The target was a Fur family transcriptional regulator from Bacteroidia: MNASEILKHNGLKKSAQRIAVINILQKHIIPLSEDEIKEEMGEIYDRVTFYRTIQALCNAKIIHRIIVDKTCVEYALNTEEDAHHSHIHFYCTVCHSVTCLKNTPIKQYDLPDGYQQKECQVLIKGICPSCNSSQ

The starting minibinder was this: GSIYTIAEIPLADDKYLKIEFDARTRTWSLYIYDDSRPKGENLINIAFADDKKELAGFVEFFLEEYGQ

This is the structural model for those sequences.
């Protein structure tokens, strides 16, 4: 589904920044920081407008934030495939990249009576393969 | 310390806006906390401003989004 179809399906009007953010996240298929998205948006980027765009897309559940700490936020596209599969996000403490480990399964446990799962996300912090091999 | 709390502004639905200034970098950080969530998971939004124009825009945006 292209960016325009995603926006229409979720009840959002098109804008240049909404389309650009979706296209950039679709192209890379990994979480990206504001700086990485800004680099590809080029001249249409405006910081406050970018944050308004992110909020609209988050409210519509088209994307989500990955808040690693008070200094590190990345953005990822929500897909039907992600909704059907458990996934793990991996944060490298050396290069500060965030990667989705889509093929690494998360064990599922039965919840006690009265608990209802709405969401399950796993964040692992460590050293990525590139940084580990650079020793 | 170089980091100063500028404001903590109560918002709707158990949320509040916290604004910090980093004197070393001369930048502002804006945090939305949701006190209905567990500690360690209650930070739900972040913005960074490099000047007062951006800061004013982010304050206005967060008051619109969370202030009702």
């Amino acid at each position: 589904m292209n960016a325009s179809e995603i926006l229409k399906h979720n009840g959002l009007k098109k804008s240049a920044q909404r389309i650009a953010v979706i296209n950039i996240l679709q192209k890379h298929i990994i979480p990206l920081s504001e700086d990485e998205i800004k680099e590809e948006m080029g001249e249409i980027y405006d910081r406050v407008t970018f944050y308004r765009t992110i909020q609209a897309l988050c409210n519509a559940k088209i994307i989500h934030r990955i808040i690693v700490d008070k200094t590190c936020v990345e953005y990822a596209l929500n897909t039907e495939e992600d909704a059907h599969h458990s996934h793990i996000h991996f944060y490298c403490t050396v290069c500060h990249s965030v990667t989705c480990l889509k093929n690494t399964p998360i064990k599922q446990y039965d919840l006690p009576d009265g608990y209802q799962q709405k969401e399950c996300q796993v964040l692992i912090k460590g050293i990525c393969p590139s940084c580990n091999s650079s020793q | 310390g170089s980091i100063y709390t500028i404001a903590e502004i109560p918002l709707a639905d158990d949320k509040y806006l916290k604004i910090e200034f980093d004197a070393r970098t001369r930048t502002w950080s804006l945090y939305i906390y949701d006190d209905s969530r567990p500690k360690g998971e209650n930070l739900i939004n972040i913005a960074f401003a490099d000047d007062k124009k951006e800061l004013a825009g982010f304050v206005e945006f967060f008051l619109e989004e969370y202030g009702q």

The site combined a helical surface of the target, carrying Arg47, Val48, Tyr51, Arg52, Gln55 and Asn59, with a strand-and-loop patch around Arg65, Ile67, Lys70 and Val73. The binder met it mainly with its fourth strand and its helix. Every structure and every change in binding here was computed, and none was checked by experiment.

The first design changed the binder's phenylalanine 48 to tyrosine, phenylalanine 58 to glutamate and tyrosine 66 to leucine. In simulations, it bound far less favorably than the start, with no dependable pose. Binder Phe58 had rested against the target's Arg47, Val48 and Tyr51, and burying a charge there may have been costly.

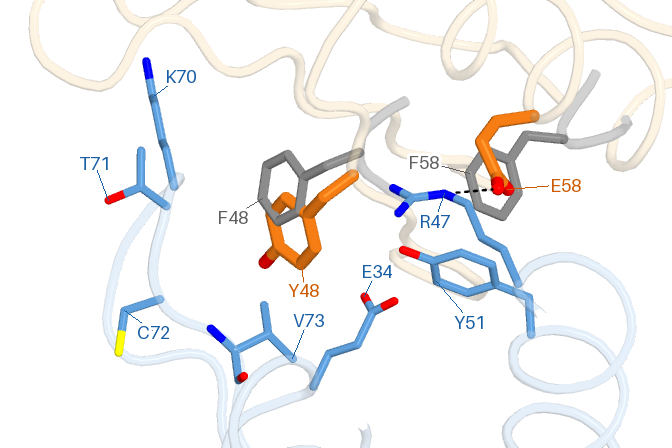
Phenylalanine 48 to tyrosine and phenylalanine 58 to glutamate near target Arg47, Tyr51 and Lys70, with old side chains gray, new ones orange and target residues blue. Dashes in these pictures mark polar contacts in a single prediction; the text follows the consensus of the predictions, so the two can differ.

With tyrosine 33 to glutamine, phenylalanine 48 to methionine and glutamate 65 to aspartate introduced, predicted affinity fell sharply, and the placement became uncertain. The binder's Glu65 had hydrogen-bonded from the helix to target Asn59, a reach that the shorter aspartate might not manage.

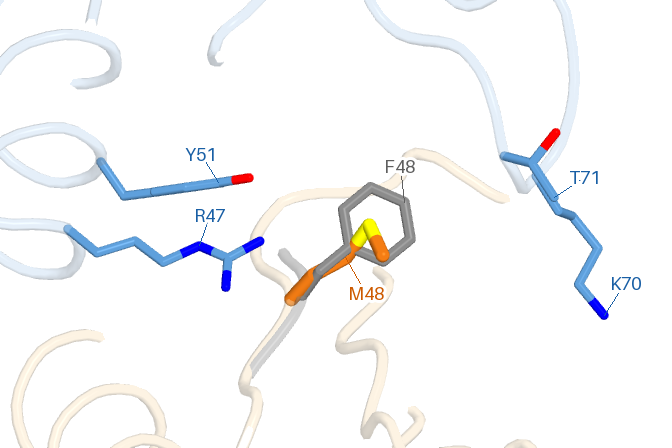
Phenylalanine 48 to methionine, overlaid on the earlier pose, near target Arg47 and Thr71.

Under leucine 43 to methionine, isoleucine 46 to threonine and glutamate 54 to aspartate, modelled binding was severely impaired. No reliable complex emerged. Binder Leu43 and Ile46 had covered the target's Ile67, Lys70 and Val73, and threonine offered that patch less nonpolar surface.

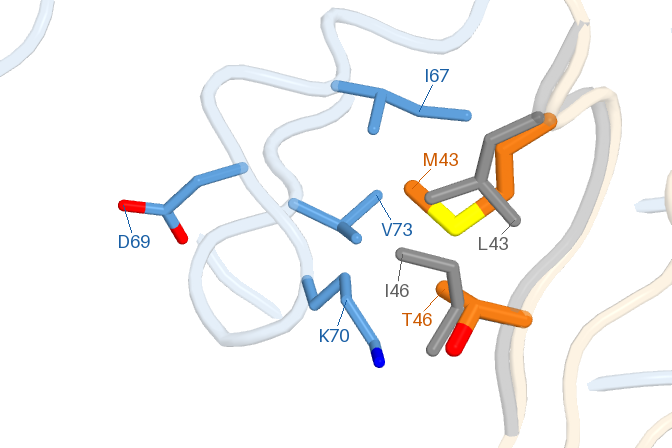
Isoleucine 46 to threonine and leucine 43 to methionine, overlaid on the earlier pose, beside target Ile67, Lys70 and Val73.

After alanine 49 to methionine, aspartate 50 to asparagine and glutamate 54 to valine, the computed affinity was much lower, with the pose unresolved. The binder's Asp50 and Glu54 had formed salt bridges with target Arg47, which neutral replacements could not do.

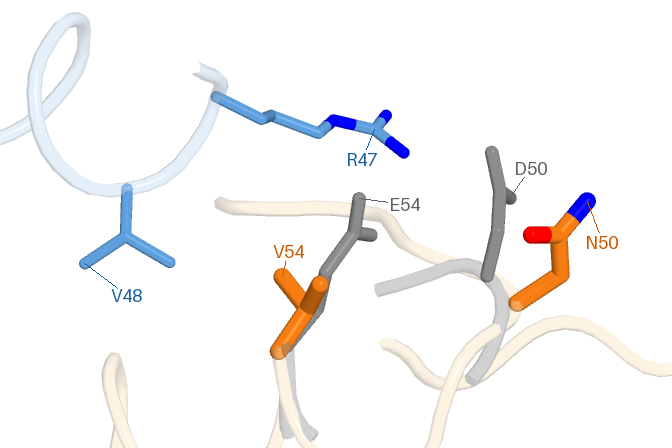
Glutamate 54 to valine and aspartate 50 to asparagine, overlaid on the earlier pose, by target Arg47 and Val48.

The next design combined leucine 43 to tyrosine, phenylalanine 48 to leucine and aspartate 50 to glutamate. It bound far less favorably in simulations than the running best, still the start, and found no convincing position. Keeping a negative charge in the loop facing target Arg47 was not enough in this combination.

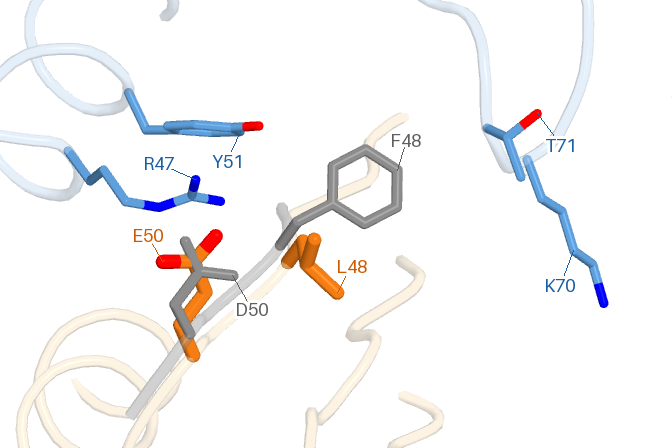
Phenylalanine 48 to leucine and aspartate 50 to glutamate near target Arg47 and Thr71.

With lysine 18 to serine, phenylalanine 48 to arginine and phenylalanine 61 to methionine, predicted affinity rose, and this became the running best. Binder Phe48 had touched target Thr71 and made a backbone hydrogen bond with target Arg47; the arginine instead bonded to the backbone of target Lys70. Binder Met61 kept the packing against target Tyr51 and Arg52 but left Gln55, while position 18 had no steady contact either way. The binder also gained a salt bridge from Glu60 to target Arg52 and packing from Glu54 to target Val48. These new contacts may have helped, though no single swap could be credited.

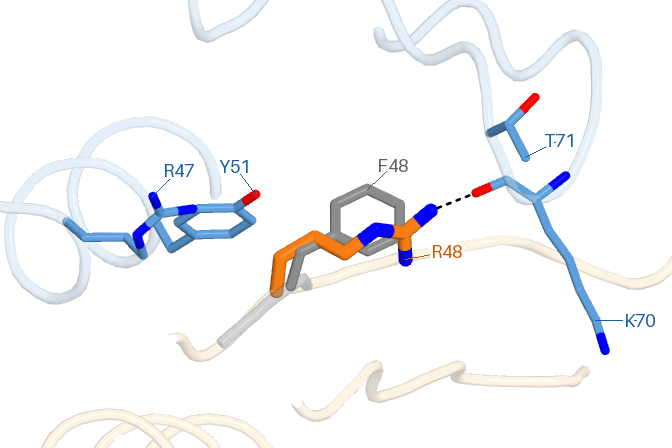
Phenylalanine 48 to arginine among target Arg47, Tyr51, Lys70 and Thr71.

On that background, under alanine 47 to valine, glutamate 54 to glycine and glutamate 64 to asparagine, modelled binding was impaired. The valine still met target Tyr51, but the binder lost its salt bridges from Glu54 to target Arg47 and from Glu60 and Glu64 to target Arg52. That probably outweighed a new hydrogen bond from binder Tyr66 to target Gln55.

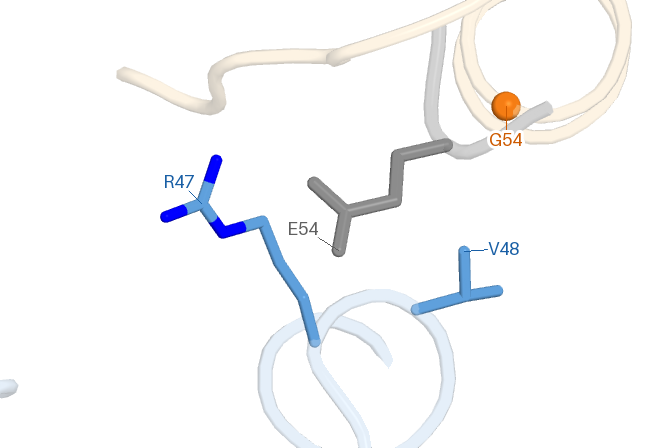
Glutamate 54 to glycine beside target Arg47 and Val48.

After isoleucine 46 to glutamine, glutamate 60 to alanine and methionine 61 to leucine, the computed affinity was far lower. The glutamine kept its packing and added a hydrogen bond to the backbone of target Lys70, and the leucine reached target Gln55. However, the salt bridge from binder position 60 to target Arg52 disappeared, as did the bond from binder Asn45 to target Gln55.

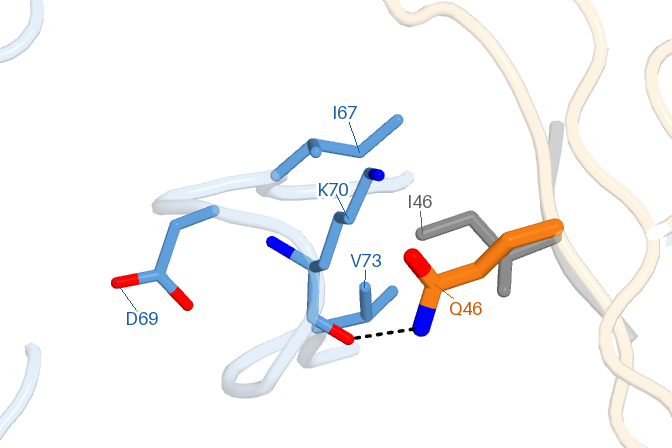
Isoleucine 46 to glutamine near target Lys70 and Val73.

In simulations, the design with glutamate 20 to alanine, leucine 43 to tyrosine and glutamate 65 to aspartate bound much less favorably than the running best. Its pose was unreliable. Alanine removed the binder's salt bridge to target Lys70, and the other swaps had each appeared in designs that fared poorly.

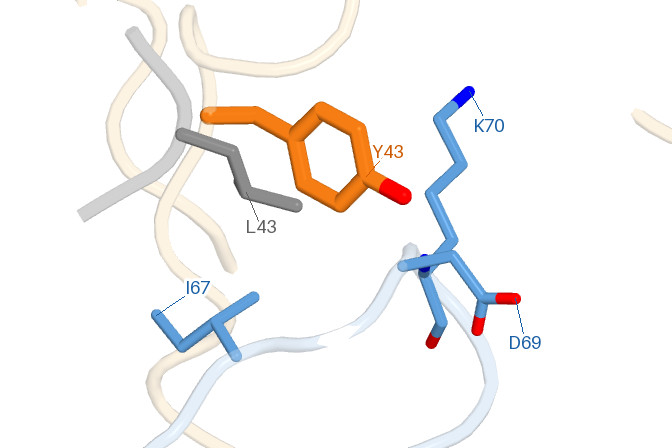
Leucine 43 to tyrosine, overlaid on the earlier pose, by target Ile67 and Lys70.

With asparagine 45 to aspartate, glutamate 60 to alanine and methionine 61 to aspartate, predicted affinity dropped steeply, leaving no trustworthy complex. Binder Asn45 had hydrogen-bonded to the target's Gln55 and Arg65, and Met61 had lain against its Tyr51 and Arg52. Even beside these arginines, added acids did not rescue the design, perhaps because position 61 needed nonpolar packing.

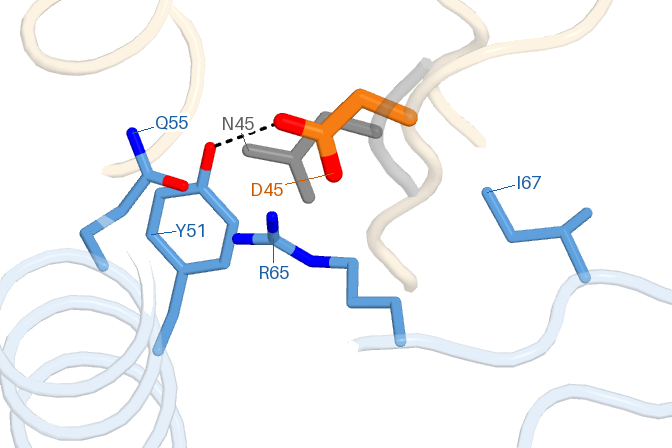
Asparagine 45 to aspartate among target Tyr51, Gln55 and Arg65.

Under aspartate 22 to asparagine, alanine 23 to lysine and phenylalanine 58 to valine, modelled binding was greatly improved, giving a new running best. Binder positions 22 and 23 made no lasting target contact before or after. The valine touched only target Tyr51, giving up Arg47 and Val48, and binder Arg48 gained a backbone hydrogen bond with target Tyr51. A smaller nonpolar group may have let the strand settle differently. Still, binder Glu60 lost its salt bridge and Glu54 its contact with target Val48, so the contacts did not fully explain the gain.

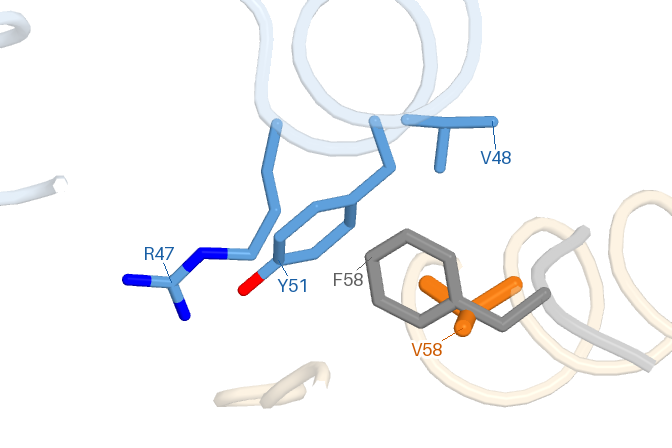
Phenylalanine 58 to valine facing target Arg47, Val48 and Tyr51.

Starting from there, after tyrosine 31 to tryptophan, alanine 47 to serine and aspartate 50 to glutamine, the computed affinity was lower. Tryptophan added a hydrogen bond to the backbone of target Lys70, and serine stayed against target Tyr51. But the salt bridge from binder position 50 to target Arg47 gave way to a hydrogen bond and packing, possibly a poor trade.

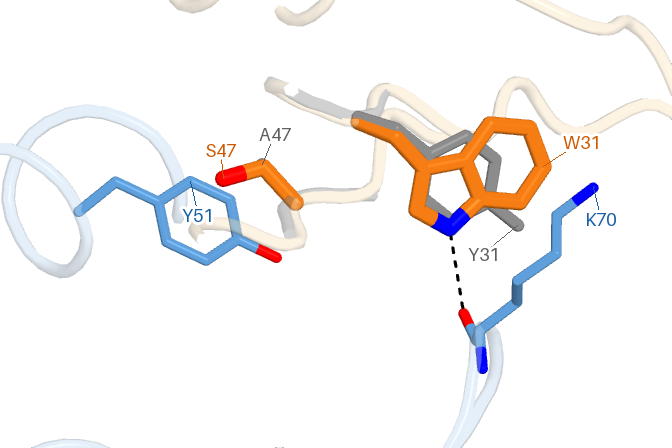
Tyrosine 31 to tryptophan and alanine 47 to serine with target Tyr51 and Lys70.

The design carrying tyrosine 31 to lysine, isoleucine 44 to tyrosine and glutamate 54 to tryptophan bound far less favorably in simulations, without a settled pose. It put a positive charge where a binder ring had met target Lys70, and removed an acid that had paired with target Arg47.

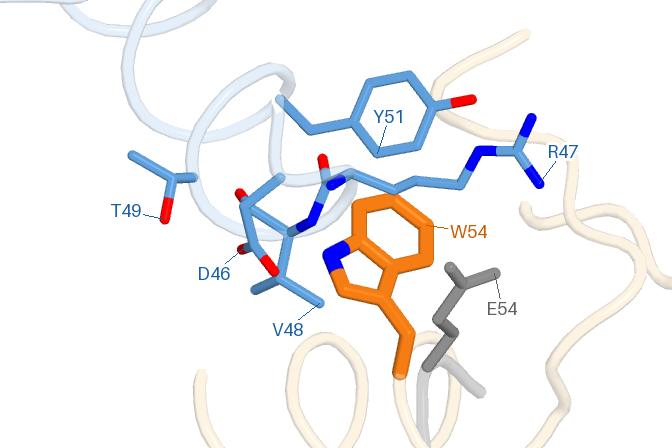
Glutamate 54 to tryptophan, overlaid on the earlier pose, near target Arg47 and Val48.

With arginine 48 to aspartate, glycine 57 to isoleucine and glutamate 65 to asparagine, predicted affinity fell heavily, and the complex was poorly defined. The swaps reversed a charge on the binder's fourth strand, added bulk near target Val48, and shortened the side chain that had bonded to target Gln55 and Asn59.

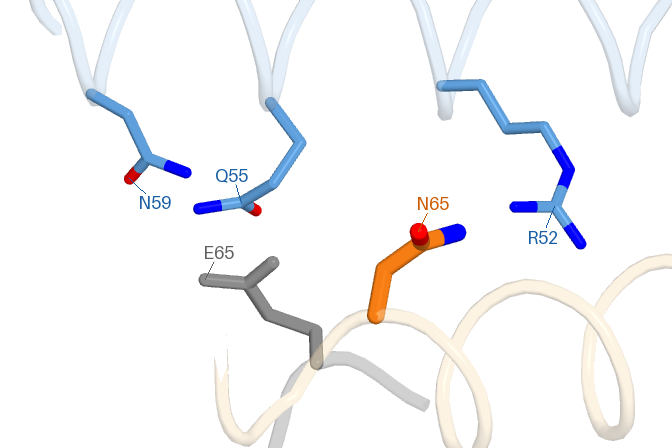
Glutamate 65 to asparagine, overlaid on the earlier pose, by target Arg52, Gln55 and Asn59.

Under isoleucine 44 to methionine, isoleucine 46 to tyrosine and glutamate 65 to tryptophan, modelled binding was impaired. The methionine stayed peripheral, and the tyrosine kept target Val73 but lost Lys70. Tryptophan spread across target Tyr51, Arg52 and Gln55, which apparently did not make up for the lost hydrogen bonds to Gln55 and Asn59.

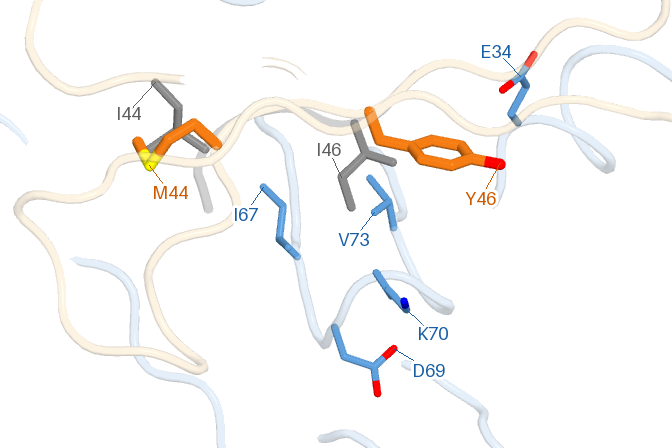
Isoleucine 46 to tyrosine and isoleucine 44 to methionine near target Ile67, Lys70 and Val73.

After leucine 43 to isoleucine, aspartate 50 to glycine and glutamate 65 to proline, the computed affinity was far lower, with no credible placement. Glycine removed a partner of target Arg47, while proline gave up side-chain hydrogen bonds and may have distorted the binder's helix.

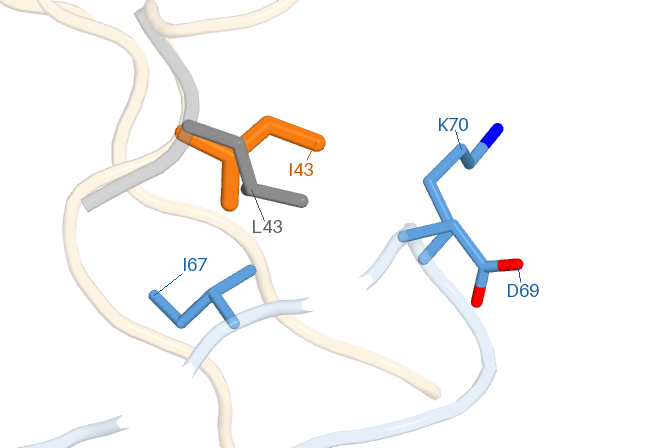
Leucine 43 to isoleucine, overlaid on the earlier pose, beside target Ile67 and Lys70.

The design with tyrosine 31 to alanine, isoleucine 46 to lysine and aspartate 50 to asparagine bound far less favorably in simulations than the running best. The new lysine bonded to the backbone of target Lys70, but alanine lost contact with that residue, and asparagine only grazed target Arg47. Again, an added backbone bond did not appear to offset the losses.

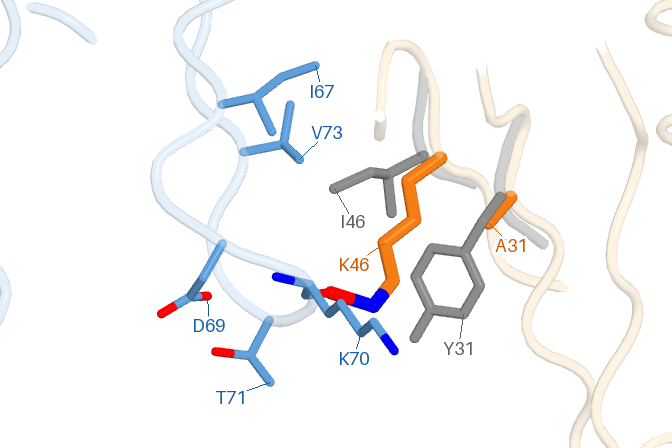
Isoleucine 46 to lysine and tyrosine 31 to alanine around target Lys70 and Val73.

The overall best therefore carried the swaps to Ser18, Asn22, Lys23, Arg48, Val58 and Met61. It was predicted to bind far better than the start, with a confidently modelled interface: GSIYTIAEIPLADDKYLSIEFNKRTRTWSLYIYDDSRPKGENLINIARADDKKELAGVVEMFLEEYGQ

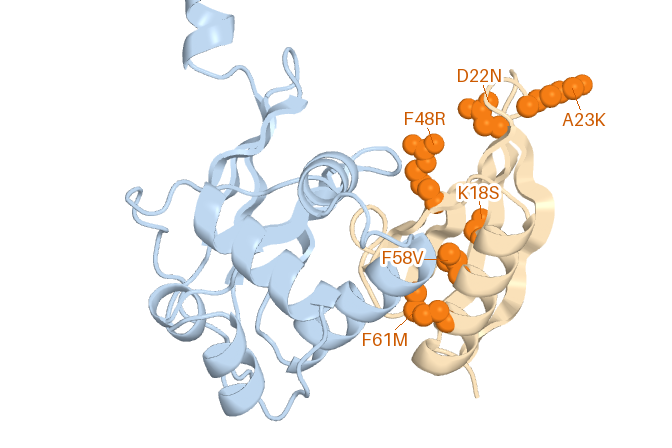
The final complex, with the target pale blue, the binder pale orange and the changed side chains as orange spheres.

Because the swaps came in groups, the preferences at individual positions remained inferences. The predictions favored acids facing the target's positive charges: binder Asp50 and Glu54 at Arg47, Glu64 at Arg52, and Glu20 at Lys70. They favored binder Tyr31, Leu43 and Ile46 packed around the target's Ile67, Lys70 and Val73. Against target Tyr51, they favored modest nonpolar side chains at binder Ala47, Val58 and Met61, with Arg48 alongside. Binder Asn45 and the long Glu65 supplied hydrogen bonds across target Gln55, Asn59 and Arg65.

The changes to avoid, on these predictions, were neutralizing the partners of target Arg47, shortening binder Glu65, putting acids at binder positions 48, 58 or 61, and trading established salt bridges or packing for an extra hydrogen bond.